User: A lone histidine sits among the lysines and greasy side chains of a site on the EXOIII domain protein from Malacoplasma iowae. I have a 65-residue minibinder directed at that site.

The target, possibly one domain of the protein, is: MRDYVAMFILKTILRNKVEIQQVSIVFIHNGSFKYMTRFIKNGVKQSWDAIDVADAFNDLKKVFKDKIIILKNDDNVDLQILQHIFEKKMNEKFDNKIIDISKEAKLKGHKSTKLSSLLKEYDINIKNNRGLPVSVYKSQLLFLLASKMLGIR

The starting binder is: MLKEDEKAIIIPVEDENGKEFTAIIIYKDDDDEEDPIVEVYAIYGNKPPRKATEEEIKQIIRKLL

A model of the two together, with the target as the first chain:
């Protein structure tokens, strides 16, 4: 049985740059959903607990090593971000297998691959009542979407 | 054409062969539940814009990060 990790890369566009604000993962451990999240230093306003992106991914990869990563990889942007960080910031290769929700939705014939549309299609209406950070909540939504769309546990 | 809540980055990028193209990155700057990047196009010379290829996206992202 292969283990899965959903990932959400929270990013903003500022001064013609992509700035990564937070990276979150959601996974199952001992039958329960768990998460891990890291805030990223980007040289602008940032949380007090933000760390360097290489250090963040060194922490996160301890969990997602050798696992299939669930991403919503529109226009291949998130995969290219991951490959760039690993290659240029960590001097490593990013080689995890990827499940791209948008690609899988196209293969199943869905008219829209927007996250909100897919959540409606699969009747996923979980609210962020626990006050989780947005990137953690979005990671959880991606995991649930992959589970319903592809039969993943 | 930009929608009311969309913005664009327009920058020169070199492809894997060293040839320059213009990248157009359409994005949203609001508190949307969606990823801010909406669409990415490439323009070579006077040719019309088309969606960027995976290799072009690689070069675009390297410049934006």
């Amino acid at each position: 049985m292969r283990d899965y990790v959903a990932m959400f890369i929270l990013k903003t566009i500022l001064r013609n740059k992509v700035e990564i604000q937070q990276v979150s993962i959601v996974f199952i451990h001992n039958g329960s959903f768990k998460y891990m999240t890291r805030f990223i230093k980007n040289g602008v306003k940032q949380s007090w607990d933000a760390i360097d992106v290489a250090d963040a991914f060194n922490d996160l990869k301890k969990v997602f090593k050798d696992k299939i990563i669930i991403l919503k990889n529109d226009d291949n942007v998130d995969l290219q971000i991951l490959q760039h960080i690993f290659e240029k910031k960590m001097n490593e290769k990013f080689d995890n297998k990827i499940i791209d929700i948008s690609k899988e939705a196209k293969l199943k014939g869905h008219k829209s691959t927007k996250l909100s549309s897919l959540l409606k299609e699969y009747d996923i209406n979980i609210k962020n009542n626990r006050g989780l950070p947005v990137s953690v909540y979005k990671s959880q939504l991606l995991f649930l979407l992959a589970s319903k769309m592809l039969g993943i546990r | 054409m930009l929608k009311e809540d969309e913005k664009a980055i327009i920058i020169p990028v070199e492809d894997e062969n060293g040839k320059e193209f213009t990248a157009i990155i359409i994005y949203k700057d609001d508190d949307d539940e969606e990823d801010p990047i909406v669409e990415v196009y490439a323009i070579y010379g006077n040719k019309p814009p088309r969606k960027a290829t995976e290799e072009e996206i690689k070069q675009i992202i390297r410049k934006l990060l």

How should I read changes to it?

Advisor: That histidine is the target's His84, on a helix. All structures and binding changes here are computed, with none measured at the bench. Each step makes substitutions in the binder and is compared with the baseline, the leading design at that point.

User: What happens with Tyr27 to Lys, Ile57 to Asn, Ile61 to Ser and Leu65 to Tyr together?

Advisor: Tyr27 rests on target Ile13. In the binder's helix, Ile57 touches target Asn76 and Gln80, and Ile61 touches Val77, Gln80 and Ile81. The terminal Leu65 meets target Val18, Ile81 and His84. The result is a large predicted loss, with no reliable placement of the binder. Making so much hydrophobic surface polar is probably costly, though no single substitution can be blamed.

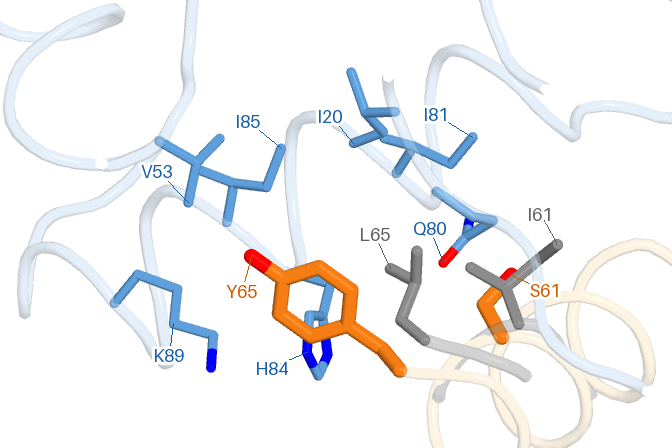
Leu65 to Tyr and Ile61 to Ser on the earlier pose, near target Ile20, Gln80, Ile81 and His84, with old side chains gray, new ones orange and target residues blue. Each close-up shows one of several predicted models, with close polar atoms joined by dashes; a bond that most other predictions lack is treated as absent in the text.

User: And Tyr27 to Met, Glu33 to Ser, Glu34 to Ser and Val40 to Leu?

Advisor: Besides Tyr27 on target Ile13, this involves three strand residues. Glu33 has a backbone hydrogen bond with target Lys138, Glu34 hydrogen-bonds to the backbone of target Leu115 and Ser116, and Val40 grazes target Asp75. The variant ranks lower. Met27 still meets Ile13, Leu40 still grazes Asp75, and Ser34 lies against target Phe8. The hydrogen bonds from positions 33 and 34 vanish, as does helix packing on target Asn76, and either may contribute.

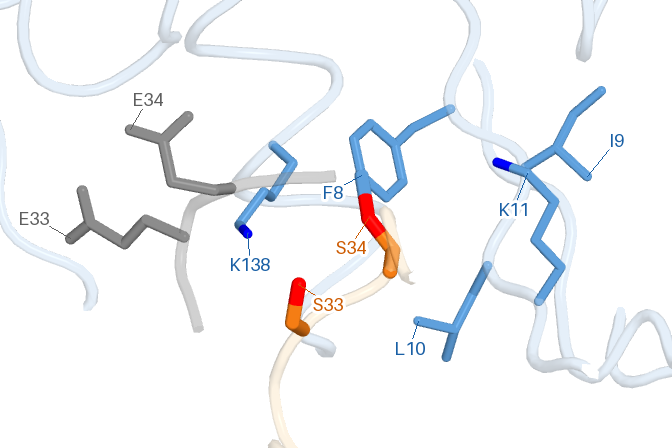
Glu34 to Ser and Glu33 to Ser near target Phe8, Leu10 and Lys138, with the old binder laid onto the new pose.

User: What about Glu4 to Pro, Glu33 to Gly, Pro36 to Asp and Leu65 to Val?

Advisor: Glu4 has no lasting target contact, while Pro36 sits against target Lys11 and Ile13; Glu33 and Leu65 are as described. This is a poorer predicted binder. The pose moves, positions 33 and 36 let go of the target, and Val65 keeps Val18 and His84 but misses Ile81. Thinner packing may be responsible, but the causes are entangled.

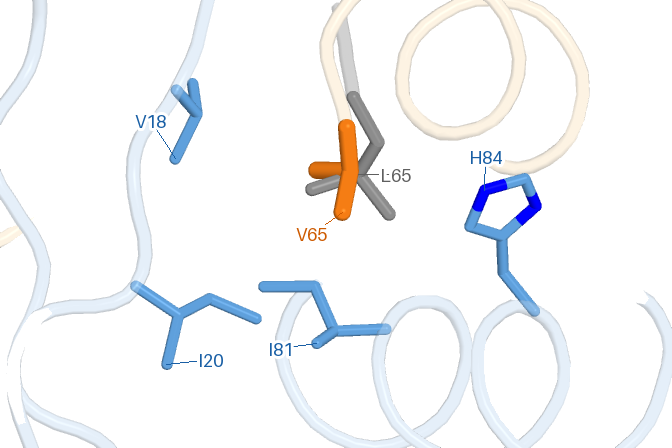
Leu65 to Val beside target Val18, Ile20, Ile81 and His84.

User: What does Leu64 to Phe do alone?

Advisor: Leu64, at the end of the binder's helix, leans on target Val18, and their backbones share a hydrogen bond. The modelled interaction gets much weaker, and no dependable pose emerges. Phenylalanine could make the same backbone bond, so its broad, rigid ring probably fits badly against this target strand.

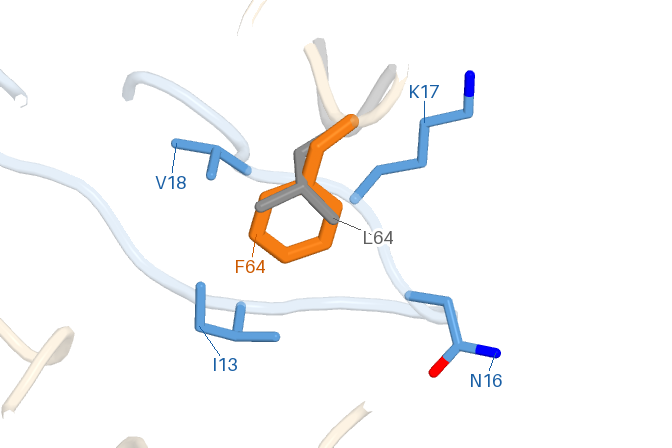
Leu64 to Phe beside target Ile13, Asn16, Lys17 and Val18.

User: And Asp35 to Ala?

Advisor: Asp35, on the binder's third strand, forms a salt bridge with target Lys11 but also lies near the like-charged target Asp78. There is a predicted loss. Ala35 pairs its backbone with Lys11 and touches target Thr12 and Ile13, while the binder's Ile57 leaves target Gln80. The new contacts apparently fail to repay the lost charge and packing.

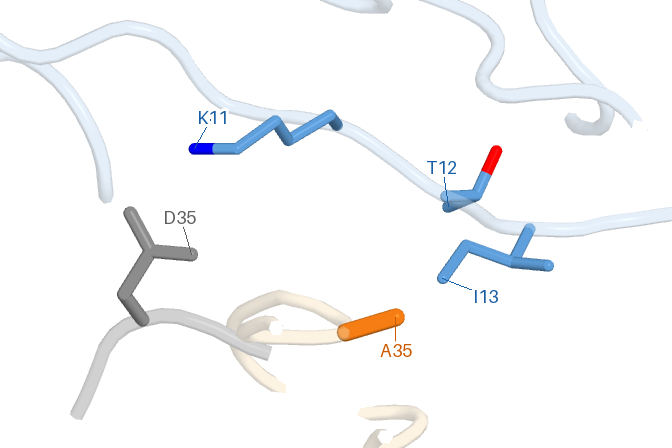
Asp35 to Ala near target Lys11, Thr12 and Ile13, with the old binder laid onto the new pose.

User: How does Asp35 to His compare?

Advisor: It replaces the same partner of target Lys11, and it also ranks below the baseline. His35 makes the contacts alanine makes, plus a hydrogen bond to the backbone of target Ile13. With both a small and a large replacement faring worse, the negative charge may be what suits this lysine-rich area.

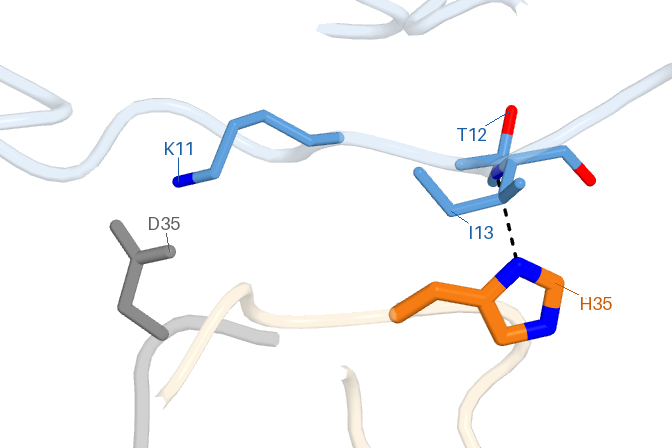
Asp35 to His near target Lys11, Thr12 and Ile13, with the old binder laid onto the new pose.

User: What about Lys58 to His?

Advisor: Lys58 lies against target Gln80 from the binder's helix. The modelled interaction weakens. His58 keeps that contact and adds a hydrogen bond to Gln80, but the binder's Ile57 loses target Asn76. An exposed hydrogen bond competes with water, so it may earn less than the lost packing costs.

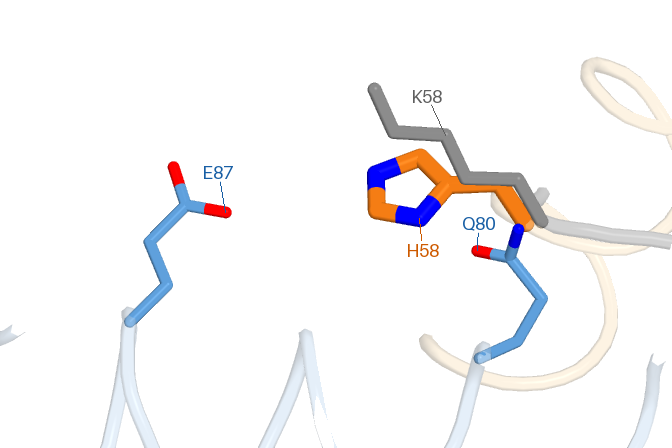
Lys58 to His with target Gln80 and Glu87.

User: And Glu34 to Met?

Advisor: Glu34 touches target Leu115 and bonds to the backbone there and at Ser116. The ranking is essentially unchanged. Met34 settles among target Phe8, Leu10, Val134 and Lys138, while the binder's Glu33 takes over the bond to Leu115. One arrangement seems to trade evenly for the other.

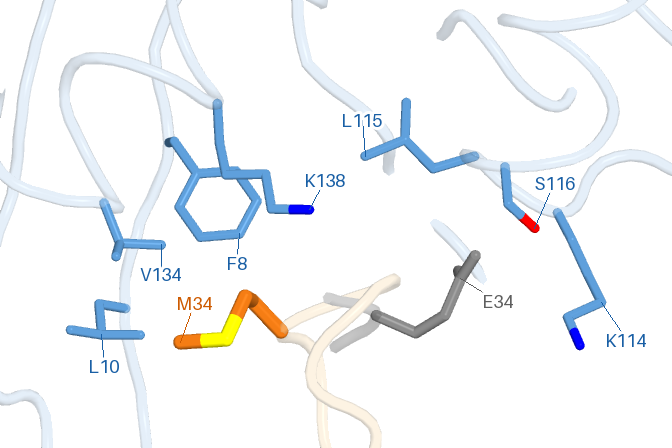
Glu34 to Met with target Phe8, Leu10, Leu115, Ser116, Val134 and Lys138.

User: What does Lys28 to Glu do?

Advisor: Lys28, on the binder's second strand, has no persistent target contact. The substitution brings a predicted gain and enters the baseline. Glu28 only brushes target Lys114. Nearby, the binder's Glu34 moves onto target Phe8 and Leu10, and its Asp35 gives up the salt bridge to Lys11, so that bridge is dispensable here. Reversing the charge plausibly suits the target's lysines.

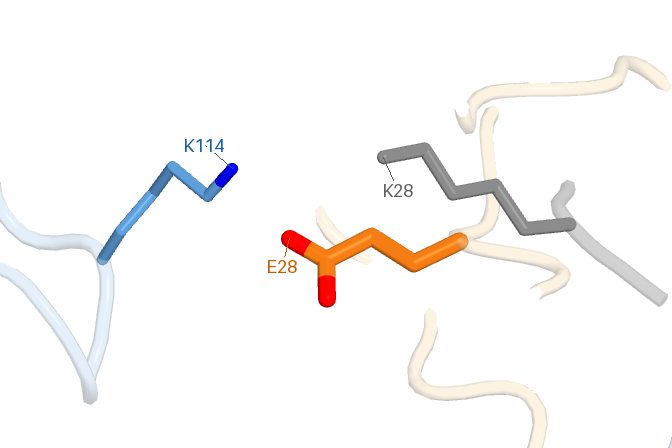
Lys28 to Glu near target Lys114.

User: And Val38 to Ala?

Advisor: Val38, on the third strand, makes only glancing contact with target Asp74 and Asp75. The variant is a far poorer predicted binder, without a trustworthy pose. Such light contacts don't explain this. Valine favors strands and may support the binder's own fold.

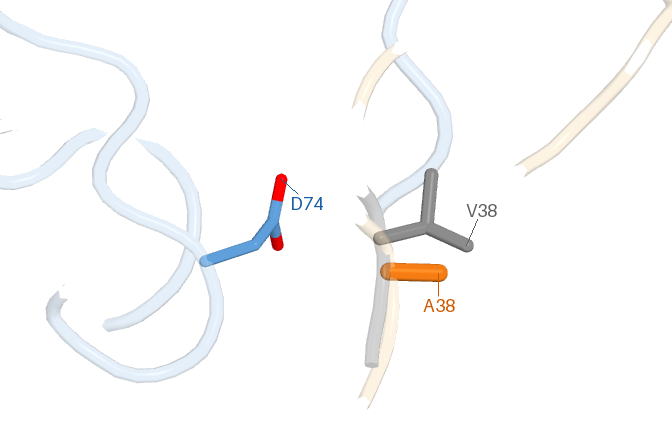
Val38 to Ala near target Asp74.

User: What about Glu33 to Gln?

Advisor: In this baseline, Glu33 just skims target Leu10 and Thr12. The modelled interaction holds about steady, so the baseline stays. Gln33 skims the same residues, suggesting that charge matters little here.

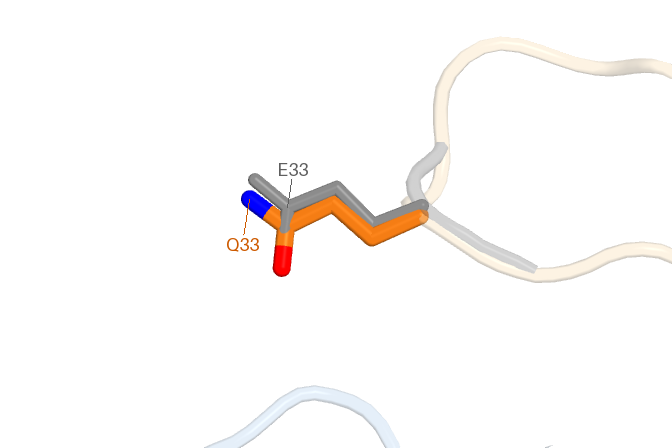
Glu33 to Gln, with no target residue close enough to be drawn.

User: And Ile9 to Met, Glu34 to Asn, Ile37 to Ser and Leu64 to Phe?

Advisor: Ile9 touches target Ile13 and Asn16, and Ile37 touches target Ile13 and Val77. Glu34 now lies on target Phe8 and Leu10 and forms a salt bridge with Lys138, while Leu64 holds target Val18. The combination ranks far lower and cannot be placed with confidence. Phe64 does similar damage alone and may suffice, leaving the others unjudged.

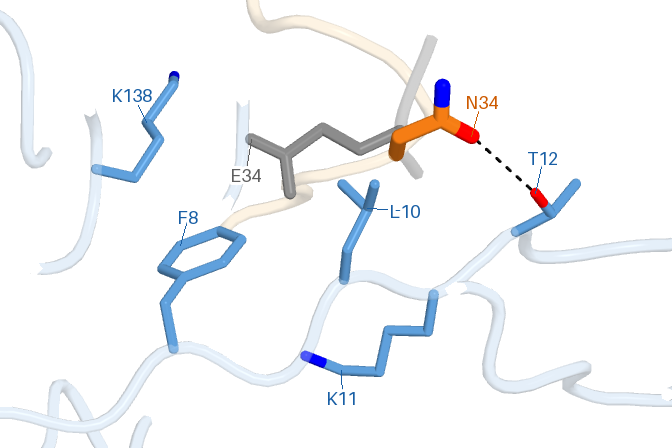
Glu34 to Asn near target Phe8, Leu10, Lys11, Thr12 and Lys138.

User: What about Glu34 to Ser by itself?

Advisor: That removes the same contacts with target Phe8, Leu10 and Lys138. The modelled interaction gets stronger, and Ser34 joins Glu28 in the baseline. Serine only grazes target Phe8, Leu10 and Lys11, while the binder's Asp5 finds a salt bridge with target Lys114. A small residue may let the strand settle, though the contacts don't fully explain it. Its earlier appearance in a losing group was a poor guide.

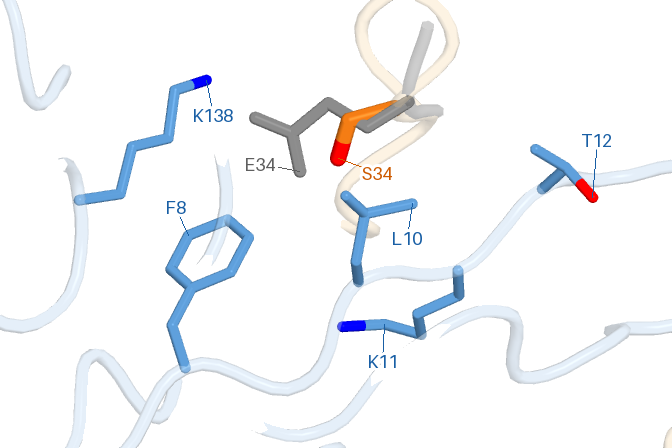
Glu34 to Ser near target Phe8, Leu10, Lys11, Thr12 and Lys138.

User: And Leu65 to Val by itself?

Advisor: Leu65 now nestles among target Val18, Ile20, Ile81 and His84. A large predicted loss follows. Val65 retains only His84, and the binder's Lys63 loses its backbone hydrogen bond with target Lys17. Valine is probably too short to fill this hydrophobic patch and secure the binder's end.

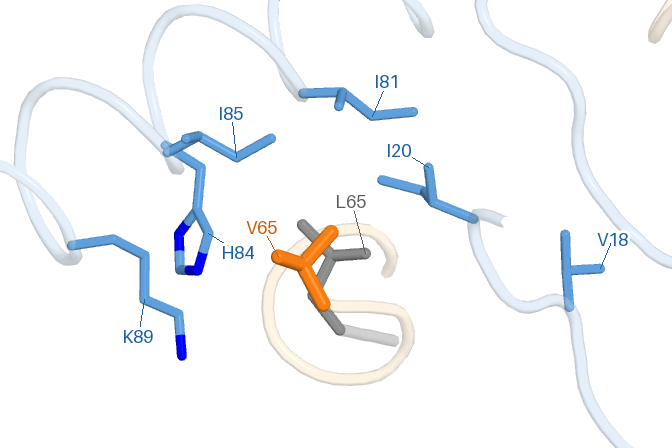
Leu65 to Val with target Val18, Ile20, Ile81 and His84.

User: What happens with Ile9 to Leu, Pro36 to Asp, Lys51 to Arg and Ile57 to Val?

Advisor: Ile9 touches target Ile13 and Asn16, and Pro36 now has no regular contact. Lys51, in a loop, forms a salt bridge with target Asp75, and Ile57 rests on target Gln80. This is a better predicted binder, and all four are carried forward. Leu9 keeps Asn16, Arg51 keeps the Asp75 bridge, and Val57 meets Val77 as well as Gln80. Asp36 forms a salt bridge with target Lys138, and the binder's Glu28 forms one with Lys114. Better charge pairing is a plausible cause, but no substitution can claim sole credit.

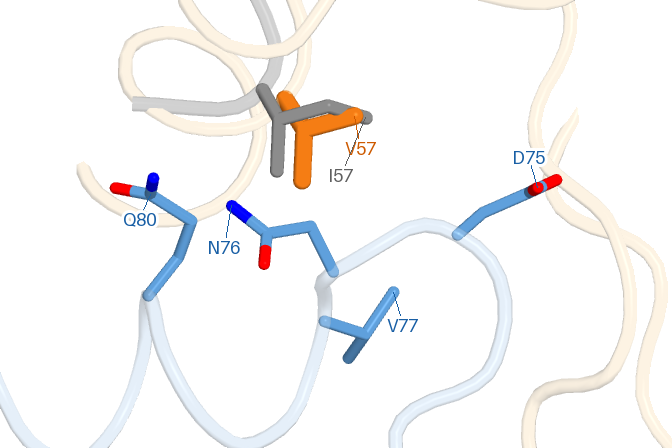
Ile57 to Val with target Asp75, Asn76, Val77 and Gln80.

User: And Lys19 to Glu?

Advisor: Lys19, on the second strand, makes no sustained target contact. There is no clear predicted gain or loss, and it is not adopted. Glu19 finds no partner either, suggesting that added negative charge needs a target lysine nearby to help.

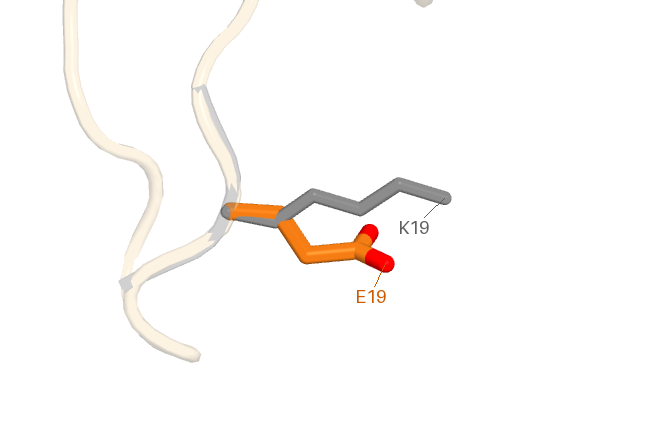
Lys19 to Glu, with no target residue near enough to be drawn.

User: What about Arg51 to Lys?

Advisor: Arg51 pairs with target Asp75, close to the like-charged target Lys106. The reversal ranks about level, so arginine stays. Lys51 keeps the salt bridge, implying that either positive residue serves and that arginine contributes little to the earlier group's gain.

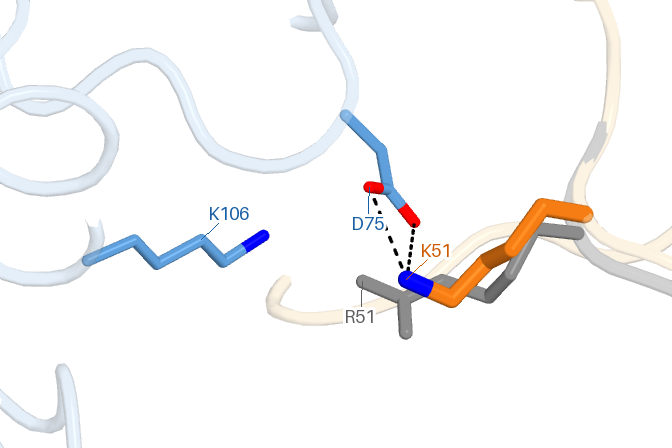
Arg51 to Lys with target Asp75 and Lys106.

User: And Ile61 to Val?

Advisor: Ile61 sits against target Gln80 and Ile81. Predicted binding is much the same, and isoleucine remains. Val61 preserves both contacts, so the extra carbon appears unnecessary.

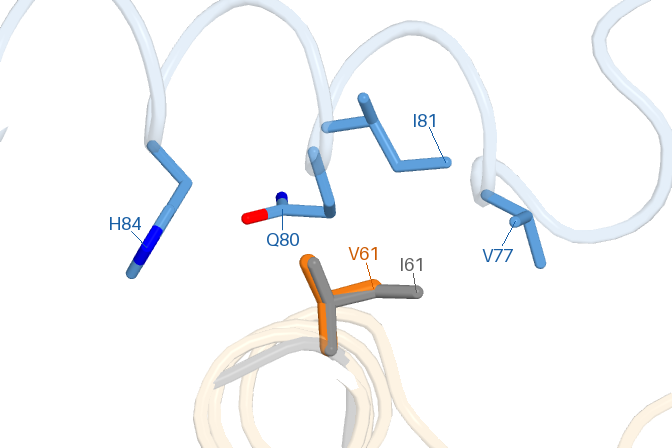
Ile61 to Val with target Val77, Gln80, Ile81 and His84.

User: Which design comes out best overall?

Advisor: It carries Ile9 to Leu, Lys28 to Glu, Glu34 to Ser, Pro36 to Asp, Lys51 to Arg and Ile57 to Val. It ranks far higher than the start, with a confidently predicted interface.

Its sequence is: MLKEDEKALIIPVEDENGKEFTAIIIYEDDDDESDDIVEVYAIYGNKPPRRATEEEVKQIIRKLL

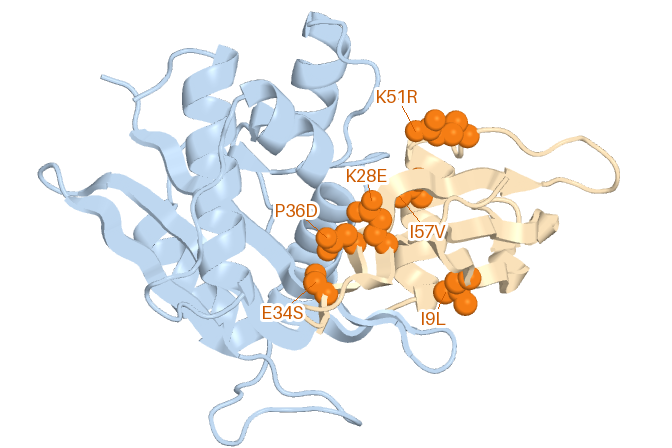
The whole final complex, with the target pale blue, the binder pale orange and side chains that differ from the start as orange spheres.

User: So what does this target want from a binder?

Advisor: The predictions favor leucines at binder positions 64 and 65, against target Val18 and the patch of Ile20, Ile81 and His84. Aliphatic residues at 57 and 61 cover target Val77, Gln80 and Ile81, with valine or isoleucine serving at 61. Along the binder's strands, they favor Asp35 beside target Lys11 to Ile13, a small serine at 34, and valine at 38.

Charge is best matched locally. In the leading model, the binder's Glu28 faces target Lys114, its Asp30, Asp32 and Asp36 face target Lys138, and a positive residue at 51 faces target Asp75.

The predictions argue against phenylalanine at 64, shortening 65 or 38, alanine or histidine at 35, histidine at 58, and making several hydrophobic contact residues polar at once.